# Side-chain replacements in a nanobody against a Streptomyces UBP-type domain-containing protein

Target sequence: MTLHADPHLALVRPVQPLTPEGCQECLLLGSPWVHLRLCLTCGHVGCCDSSPNKHARRHAAADAHPIVQSFQPGEEWRWCYVHEAFV

Starting nanobody (VHH): EVQLQASGGGFVQPGGSLRLSCAASGSTSNVFAIGWFRQAPGKEREFVSAIAIRYTGLSYYADSVKGRFTISRDNSKNTVYLQMNSLRAEDTATYYCAPRYGGRLGGRKTYWGQGTQVTVSS

Folding the sequences together gives this model.
């Protein structure tokens, strides 16, 4: 896996997951998700691109927070939605 | 099991306001949030707003109502409110409140009760 040198990494902060039990918007809507992503700028937990609602991508665009980390157990990879690359 | 009763609907002119109430009784132990939905005749039911009962300050709004509607709750009365301001004709619908449970792939069926009618007309 090749990690992209990404200036958006400057937006990463020490964060805690805001809704550890699931996608914030899906929990409120009562909607399903497949996998979860943690916003490394503010702690938003959203659903992945394989999910019906794709809330992690929507949050990244709306709040200009493009860097997420997988929120699946045992996964620590990070992704930039702007560059579409692991970082 | 939680029981929810929506009330507070009525007839208003465009630009007017109404406050809907969703009174809860019974157990909320498995309920993550209470949501408001609406349905106009011949249209699909749509999400309006929801507020988490397990976290403070966590709410969500459909784009069509952001800035005009405010959801809130009063824990002492086990009641969720939907304050609807700047009402428009397209807000006319039967409004329902329903519990939202923790989400998983494979969804839960929502059992809709009676709603409360909101009619916005000049």
């Amino acid at each position: 896996m090749t990690l992209h040198a990404d200036p958006h990494l400057a937006l990463v902060r020490p964060v805690q997951p805001l809704t550890p039990e699931g996608c914030q918007e899906c929990l409120l809507l009562g909607s399903p998700w497949v996998h979860l992503r943690l916003c490394l700028t503010c702690g938003h937990v959203g659903c992945c691109d394989s999910s019906p609602n794709k809330h992690a991508r929507r949050h990244a665009a709306a709040d200009a927070h493009p860097i997420v980390q997988s929120f699946q157990p045992g996964e620590e990879w990070r992704w930039c939605y702007v560059h579409e690359a692991f970082v | 099991e939680v029981q929810l009763q929506a009330s507070g609907g009525g007839f208003v002119q465009p630009g007017g306001s109404l406050r809907l109430s969703c009174a809860a009784s019974g157990s909320t132990s498995n309920v993550f949030a209470i949501g408001w939905f609406r349905q106009a005749p011949g249209k699909e039911r749509e999400f309006v707003s929801a507020i988490a009962i397990r976290y403070t300050g966590l709410s969500y709004y459909a784009d069509s109502v952001k800035g005009r509607f405010t959801i809130s709750r009063d824990n002492s009365k086990n009641t969720v409110y939907l304050q609807m301001n700047s009402l428009r004709a397209e807000d006319t619908a039967t409004y329902y409140c329903a519990p939202r449970y923790g989400g998983r792939l494979g969804g839960r069926k929502t059992y809709w009760g009676q709603g409360t009618q909101v009619t916005v007309s000049s």

The site examined on this Streptomyces protein comprised a helical stretch (Gln24, Cys26, Leu27, Leu28, Leu29) and its flanking loops (Leu18 to Glu21, Gly30 to Trp33). Both chains are numbered sequentially, without an antibody numbering scheme. Nothing was measured: all structures and effects on binding were computed.

Each candidate was built on and compared with the reference, the best design up to that point. The first reference was the starting nanobody, which could not be placed reliably on the target.

## Ile51→Tyr/Gly102→Asp

Introduced into the starting nanobody, Ile51→Tyr/Gly102→Asp was a predicted setback for binding. The replacements added bulk to CDR2 and a negative charge to CDR3. Neither design had a dependable pose, so no contact explained the decline, and the reference stood.

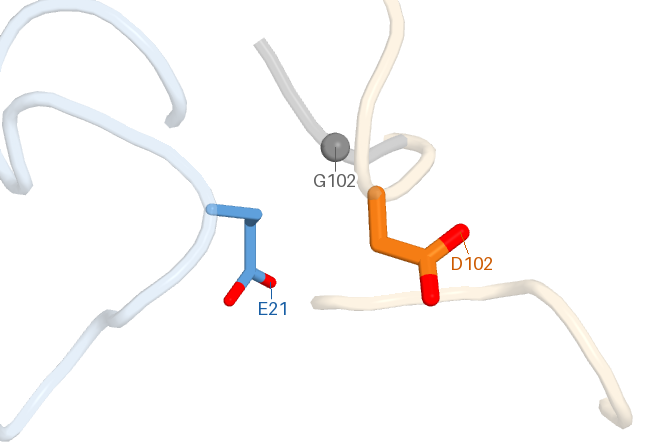
Gly102→Asp near target Glu21, with the old binder laid onto the new pose (old side chain gray, new orange, target blue). The close-ups each come from a single predicted structure, whose polar contacts are dashed; a bond that most other predictions lack is treated as absent in the text.

## Ser59→Gly/Gly106→Arg

The Ser59→Gly/Gly106→Arg variant was set against the reference, and its predicted binding was inferior. CDR2 lost a hydroxyl and CDR3 gained a long cationic side chain. The pose remained uncertain, leaving the cause unknown, and both replacements were dropped.

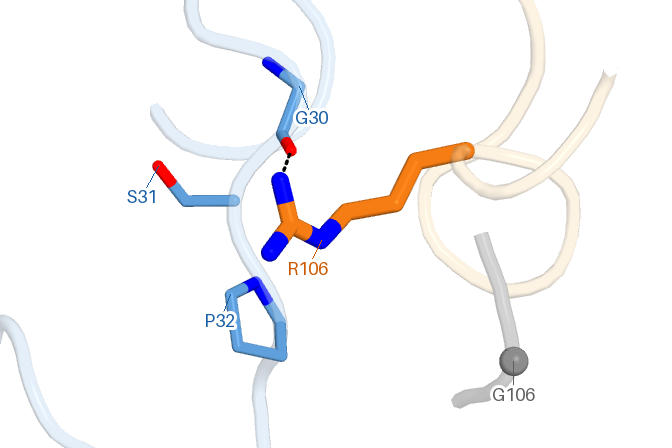
Gly106→Arg near target Gly30, Ser31 and Pro32, with the old binder laid onto the new pose.

## Ile53→Leu/Gly106→Ala

With Ile53→Leu/Gly106→Ala, the modelled hold on the target was tighter. A defined pose emerged, in which Ala106 of CDR3 grazed target Gly30 and Ser31, while Leu53 of CDR2 made no consistent contact. Alanine may have restrained the loop without crowding the target, although the two effects could not be separated. This candidate became the reference.

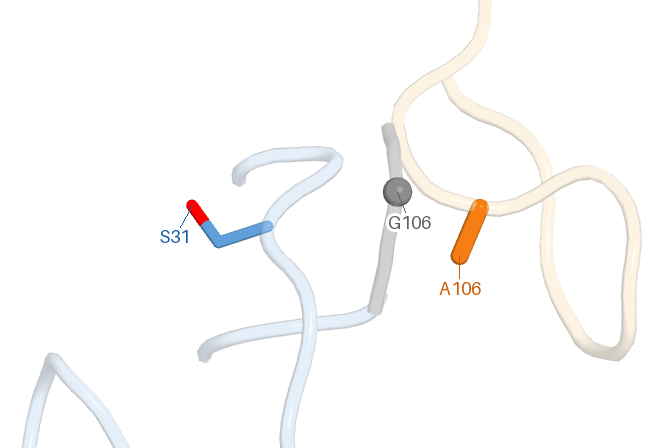
Gly106→Ala beside target Ser31, with the old binder laid onto the new pose.

## Asn30→Asp/Gly107→Tyr

Asn30→Asp/Gly107→Tyr was a neutral change for predicted binding. Binder position 30, in CDR1, had no stable contact in either form. In CDR3, Gly107 had brushed target Gly30, whereas Tyr107 rested against target Pro32. Aromatic rings often pair well with proline, but this contact came with no net gain, and the reference was kept.

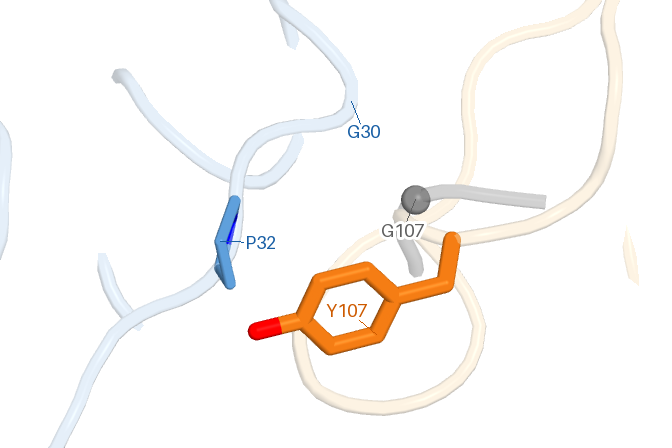
Gly107→Tyr with target Gly30 and Pro32.

## Thr56→Pro/Leu58→Ile

Set against the reference, the Thr56→Pro/Leu58→Ile variant was indistinguishable in computed binding. Binder position 56 in CDR2 stayed clear of the target. Nearby Leu58 had packed against target Gln24 and Leu28, but the β-branched Ile58 retained only Gln24. Packing of binder Ala33 on target Leu28 and of binder Arg100 on target Leu29 also disappeared. These losses did not account for the even result, and neither replacement was retained.

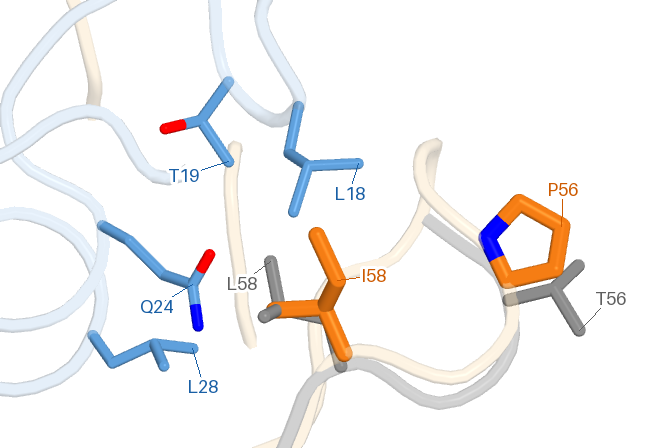
Leu58→Ile and Thr56→Pro with target Leu18, Thr19, Gln24 and Leu28.

## Ala33→Leu/Gly103→Lys

After Ala33→Leu/Gly103→Lys, the predicted hold was far looser. In the reference, Ala33 of CDR1 sat against target Leu28, and Gly103 of CDR3 lightly touched target Leu27 and Trp33. The candidate lacked a credible pose and was discarded. Both small residues lay close to the target, so either enlargement could have caused crowding.

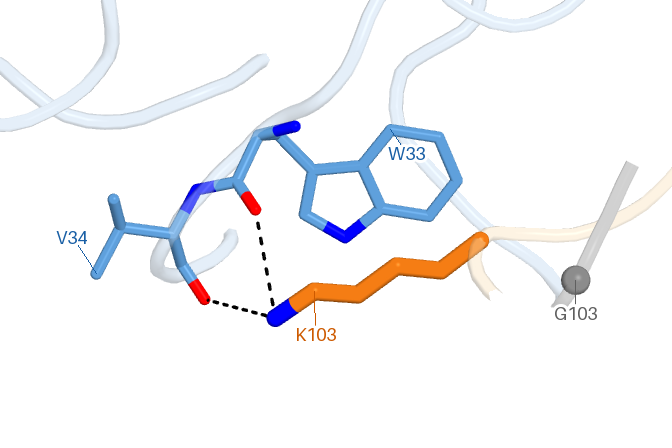
Gly103→Lys near target Trp33 and Val34.

## Phe32→Gly/Leu105→Tyr

Introduced into the reference, Phe32→Gly/Leu105→Tyr was a predicted improvement and was carried forward. Phe32 of CDR1 had covered target Glu21, Leu27 and Leu28, whereas Gly32 only skimmed Leu27. Position 105 in CDR3 made no lasting contact before or after.

Elsewhere, binder Tyr55 gained a hydrogen bond to the backbone of target Glu21, and binder Gly103 formed a backbone-to-backbone bond with target Ser31. Binder Arg100 lost its bond to the backbone of target Leu29. Removing the phenyl ring may have let the loops settle differently, though Tyr105 could also have contributed.

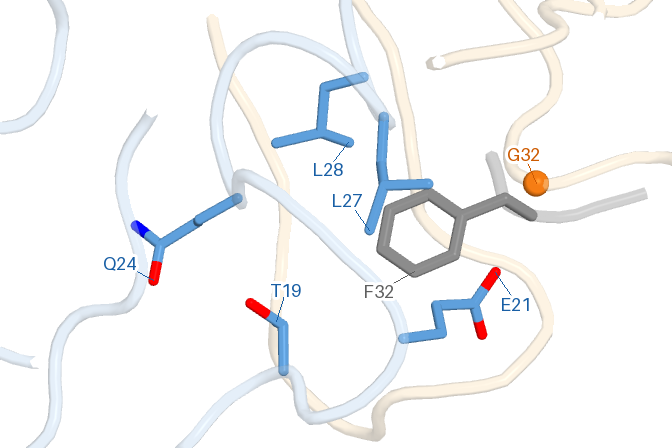
Phe32→Gly with target Thr19, Glu21, Gln24, Leu27 and Leu28.

## Ala33→Leu/Tyr101→Arg

The Ala33→Leu/Tyr101→Arg variant was far inferior to the reference in predicted binding and was rejected. Binder Ala33 had contacted target Leu28, and Tyr101 of CDR3 had grazed target Gly30 and Ser31. No reliable pose remained. This second large decline with Leu33 suggested little room beside target Leu28, although the replacement was not tested alone.

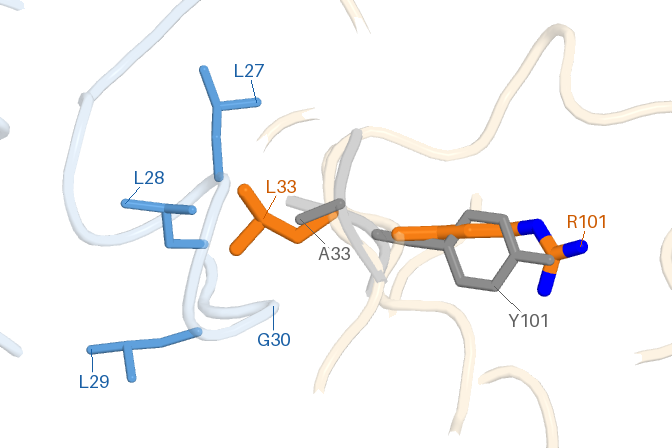
Ala33→Leu and Tyr101→Arg near target Leu27 to Gly30, with the variant laid onto the earlier pose.

## Gly32→Asn/Thr110→Ile

Gly32→Asn/Thr110→Ile tightened the computed hold, and the candidate became the reference. Binder Asn32 packed against target Leu27, which glycine had scarcely reached. Position 110 in CDR3 had no persistent contact with either side chain. A compact amide plausibly filled space by Leu27 while remaining compatible with the nearby charge of target Glu21, but its share of the gain was not isolated.

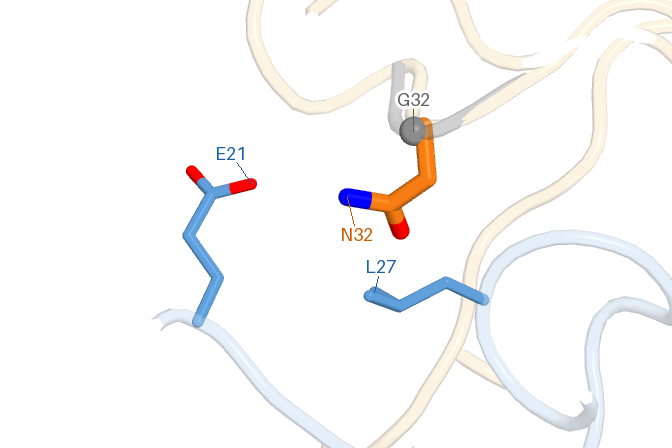
Gly32→Asn with target Glu21 and Leu27.

## Asn32→Leu/Leu58→Thr

Asn32→Leu/Leu58→Thr was a large setback for predicted binding, and the reference stood. Binder Asn32 had met target Leu27, and binder Leu58 had met target Gln24 and Leu28. The candidate could not be placed with confidence. Leucine may have been too bulky at 32, or threonine too short and polar to cover the helix from 58.

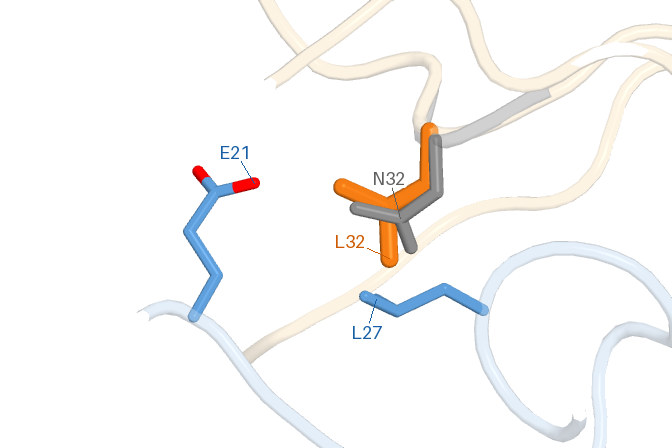
Asn32→Leu near target Glu21 and Leu27, with the variant laid onto the earlier pose.

## Arg54→Lys/Ala106→Gln

Compared with the reference, the Arg54→Lys/Ala106→Gln variant had far inferior modelled binding and was dropped. Lys54 in CDR2 preserved the salt bridge that arginine made with target Glu21. Binder Ala106, by now packed against target Ser31 and Pro32, gave way to a glutamine that only brushed Pro32. The lost packing pointed toward position 106, though lysine's fewer hydrogen-bonding options might also have mattered.

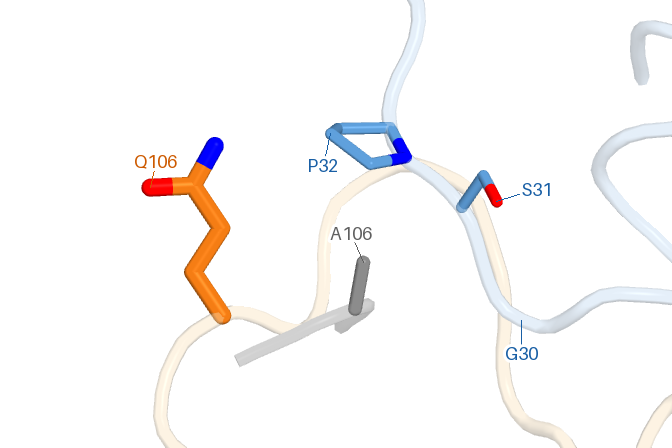
Ala106→Gln with target Gly30, Ser31 and Pro32.

## Arg54→His/Arg100→Phe

With Arg54→His/Arg100→Phe, the expected hold was much looser. Binder Arg54 had paired with target Glu21, and Arg100 of CDR3 had lain against target Leu28. The candidate had no trustworthy pose and was discarded. Histidine, shorter and mostly uncharged, was unlikely to sustain the salt bridge, and a rigid phenyl ring may have fitted poorly where arginine could bend.

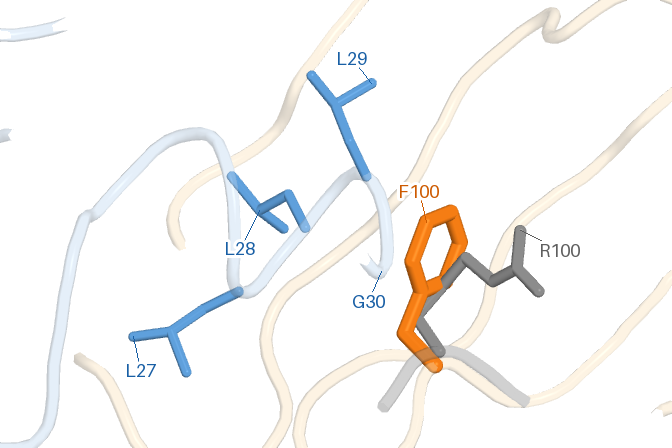
Arg100→Phe near target Leu27 to Gly30, with the variant laid onto the earlier pose.

## Leu58→Met/Gly102→Pro

Introduced into the reference, Leu58→Met/Gly102→Pro was a major predicted setback and was not kept. Binder Leu58 had covered target Gln24 and Leu28, while Gly102 of CDR3 lay lightly against target Cys26, Leu27, Gly30, Ser31 and Trp33. The pose became unreliable. Methionine preserved hydrophobic character, so proline, with its ring and restricted backbone in such close quarters, seemed the likelier cause.

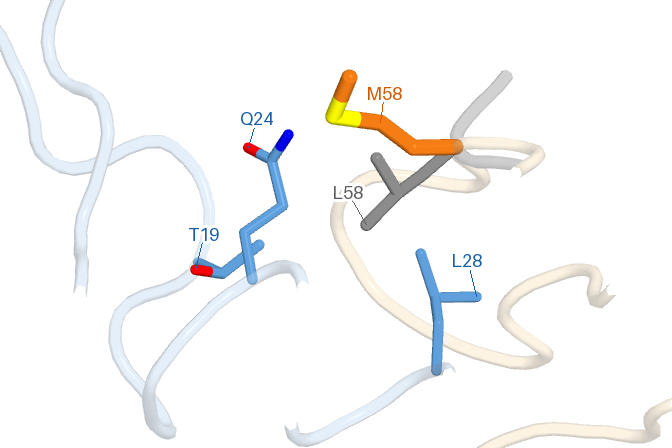
Leu58→Met near target Thr19, Gln24 and Leu28, with the variant laid onto the earlier pose.

## Arg54→Asn/Ala106→Trp

The Arg54→Asn/Ala106→Trp variant fell far below the reference in predicted binding and was rejected. It had no convincing pose. Asparagine removed the binder charge that paired with target Glu21, and tryptophan put a large indole where alanine had fitted against target Ser31 and Pro32. Either could have disrupted the interface.

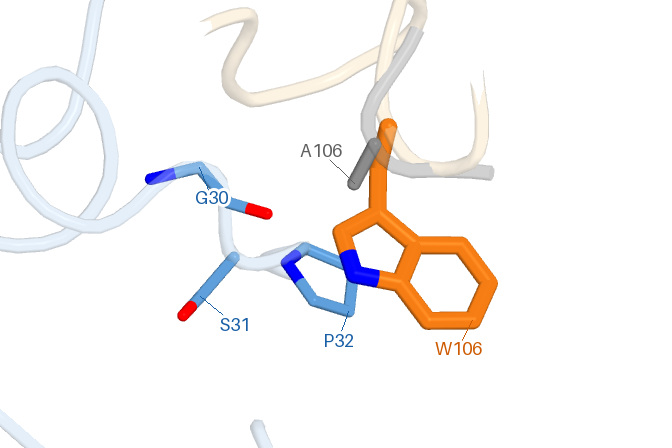
Ala106→Trp near target Gly30, Ser31 and Pro32.

## Asn30→Asp/Thr56→Pro

Asn30→Asp/Thr56→Pro gave a tighter predicted hold and was carried forward. Neither binder position contacted the target consistently before or after, but binder Arg54 gained packing against target Glu21. Proline may have stiffened CDR2 around that arginine. Each replacement had earlier appeared in a neutral pair, so any benefit apparently depended on the surrounding sequence.

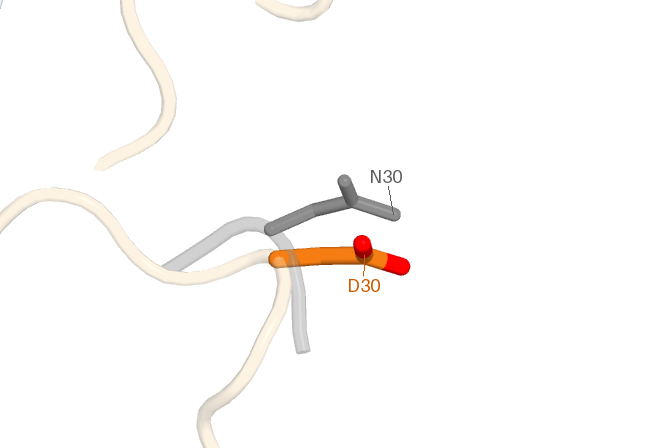
Asn30→Asp, with no target residue close enough to be drawn.

## Gly102→Ser/Gly103→Thr

Gly102→Ser/Gly103→Thr was a severe setback for computed binding, and the reference was retained. Binder Ser102 lost the glycine's light contacts with the target. Thr103 rested on target Pro32 in place of the backbone hydrogen bond to Ser31. Packing was also lost between binder Arg54 and target Glu21, binder Arg100 and target Leu28, and binder Ala106 and target Ser31. Even modest side chains here appeared to displace CDR3.

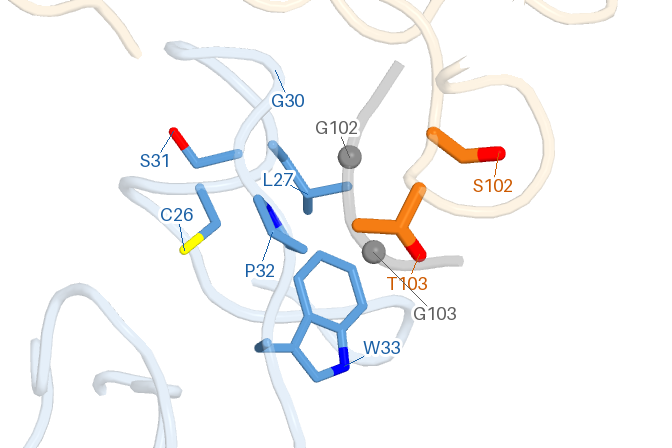
Gly103→Thr and Gly102→Ser with target Cys26, Leu27 and Gly30 to Trp33.

## Ser59→Thr/Arg104→Pro

Set against the reference, the Ser59→Thr/Arg104→Pro variant was superior in predicted binding and replaced it. Thr59 in CDR2 grazed target Leu28, as serine had. In CDR3, Arg104 had made no stable contact, whereas Pro104 packed against target Trp33. Proline suits an indole surface and can stiffen a loop, making it the more plausible contributor, though it was not tested separately.

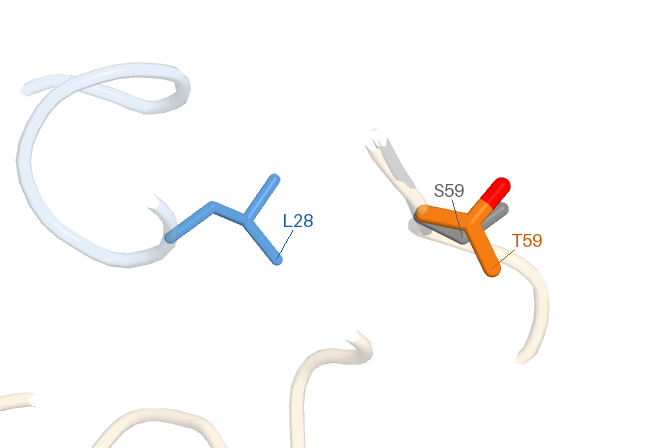
Ser59→Thr beside target Leu28.

## The resulting design

The best design had a confidently modelled interface and far better predicted binding than the start. It carried Asp30, Asn32, Leu53, Pro56, Thr59, Pro104, Tyr105, Ala106 and Ile110.

Final sequence: EVQLQASGGGFVQPGGSLRLSCAASGSTSDVNAIGWFRQAPGKEREFVSAIALRYPGLTYYADSVKGRFTISRDNSKNTVYLQMNSLRAEDTATYYCAPRYGGPYAGRKIYWGQGTQVTVSS

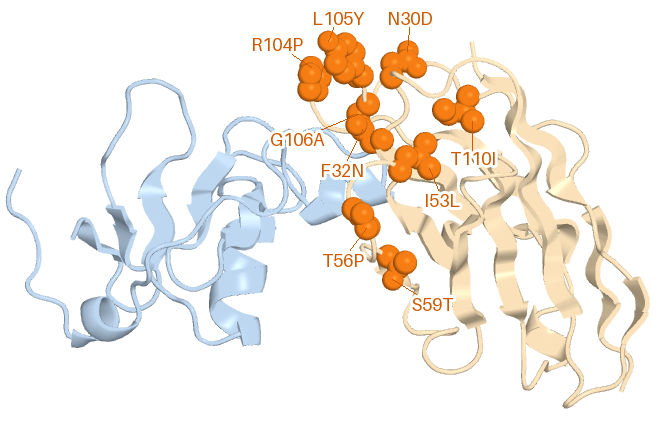
The whole final complex, with the target pale blue, the binder pale orange and side chains that differ from the start as orange spheres.

## What the predictions favored

The predictions favored close nonpolar packing around the target's three helical leucines. Binder Ala33, Ala50, Leu58, Tyr60 and Arg100 surrounded target Leu28, with Leu58 also reaching Gln24. Framework Phe47 and Tyr60 covered target Leu29, and the compact Asn32 met Leu27. Binder Arg100 also lay against target Gly30 and once more hydrogen-bonded to the Leu29 backbone.

At one flank, target Glu21 called for a long cationic partner, supplied by binder Arg54. Binder Tyr55 hydrogen-bonded to the side chain and backbone of Glu21 and packed along target Thr19 to Glu21. At the other flank, the predictions favored glycines at binder 102 and 103, the latter bonding to the target Ser31 backbone, with Pro104 against target Trp33 and Ala106 against Ser31 and Pro32.

The models disfavored candidates that enlarged binder Ala33 or Ala106, replaced Gly102, Gly103 or either interface arginine, or placed a bulky hydrophobe at 32. At 58, only isoleucine appeared in a candidate that matched leucine. Because all replacements came in pairs, these preferences at single positions remain inferences.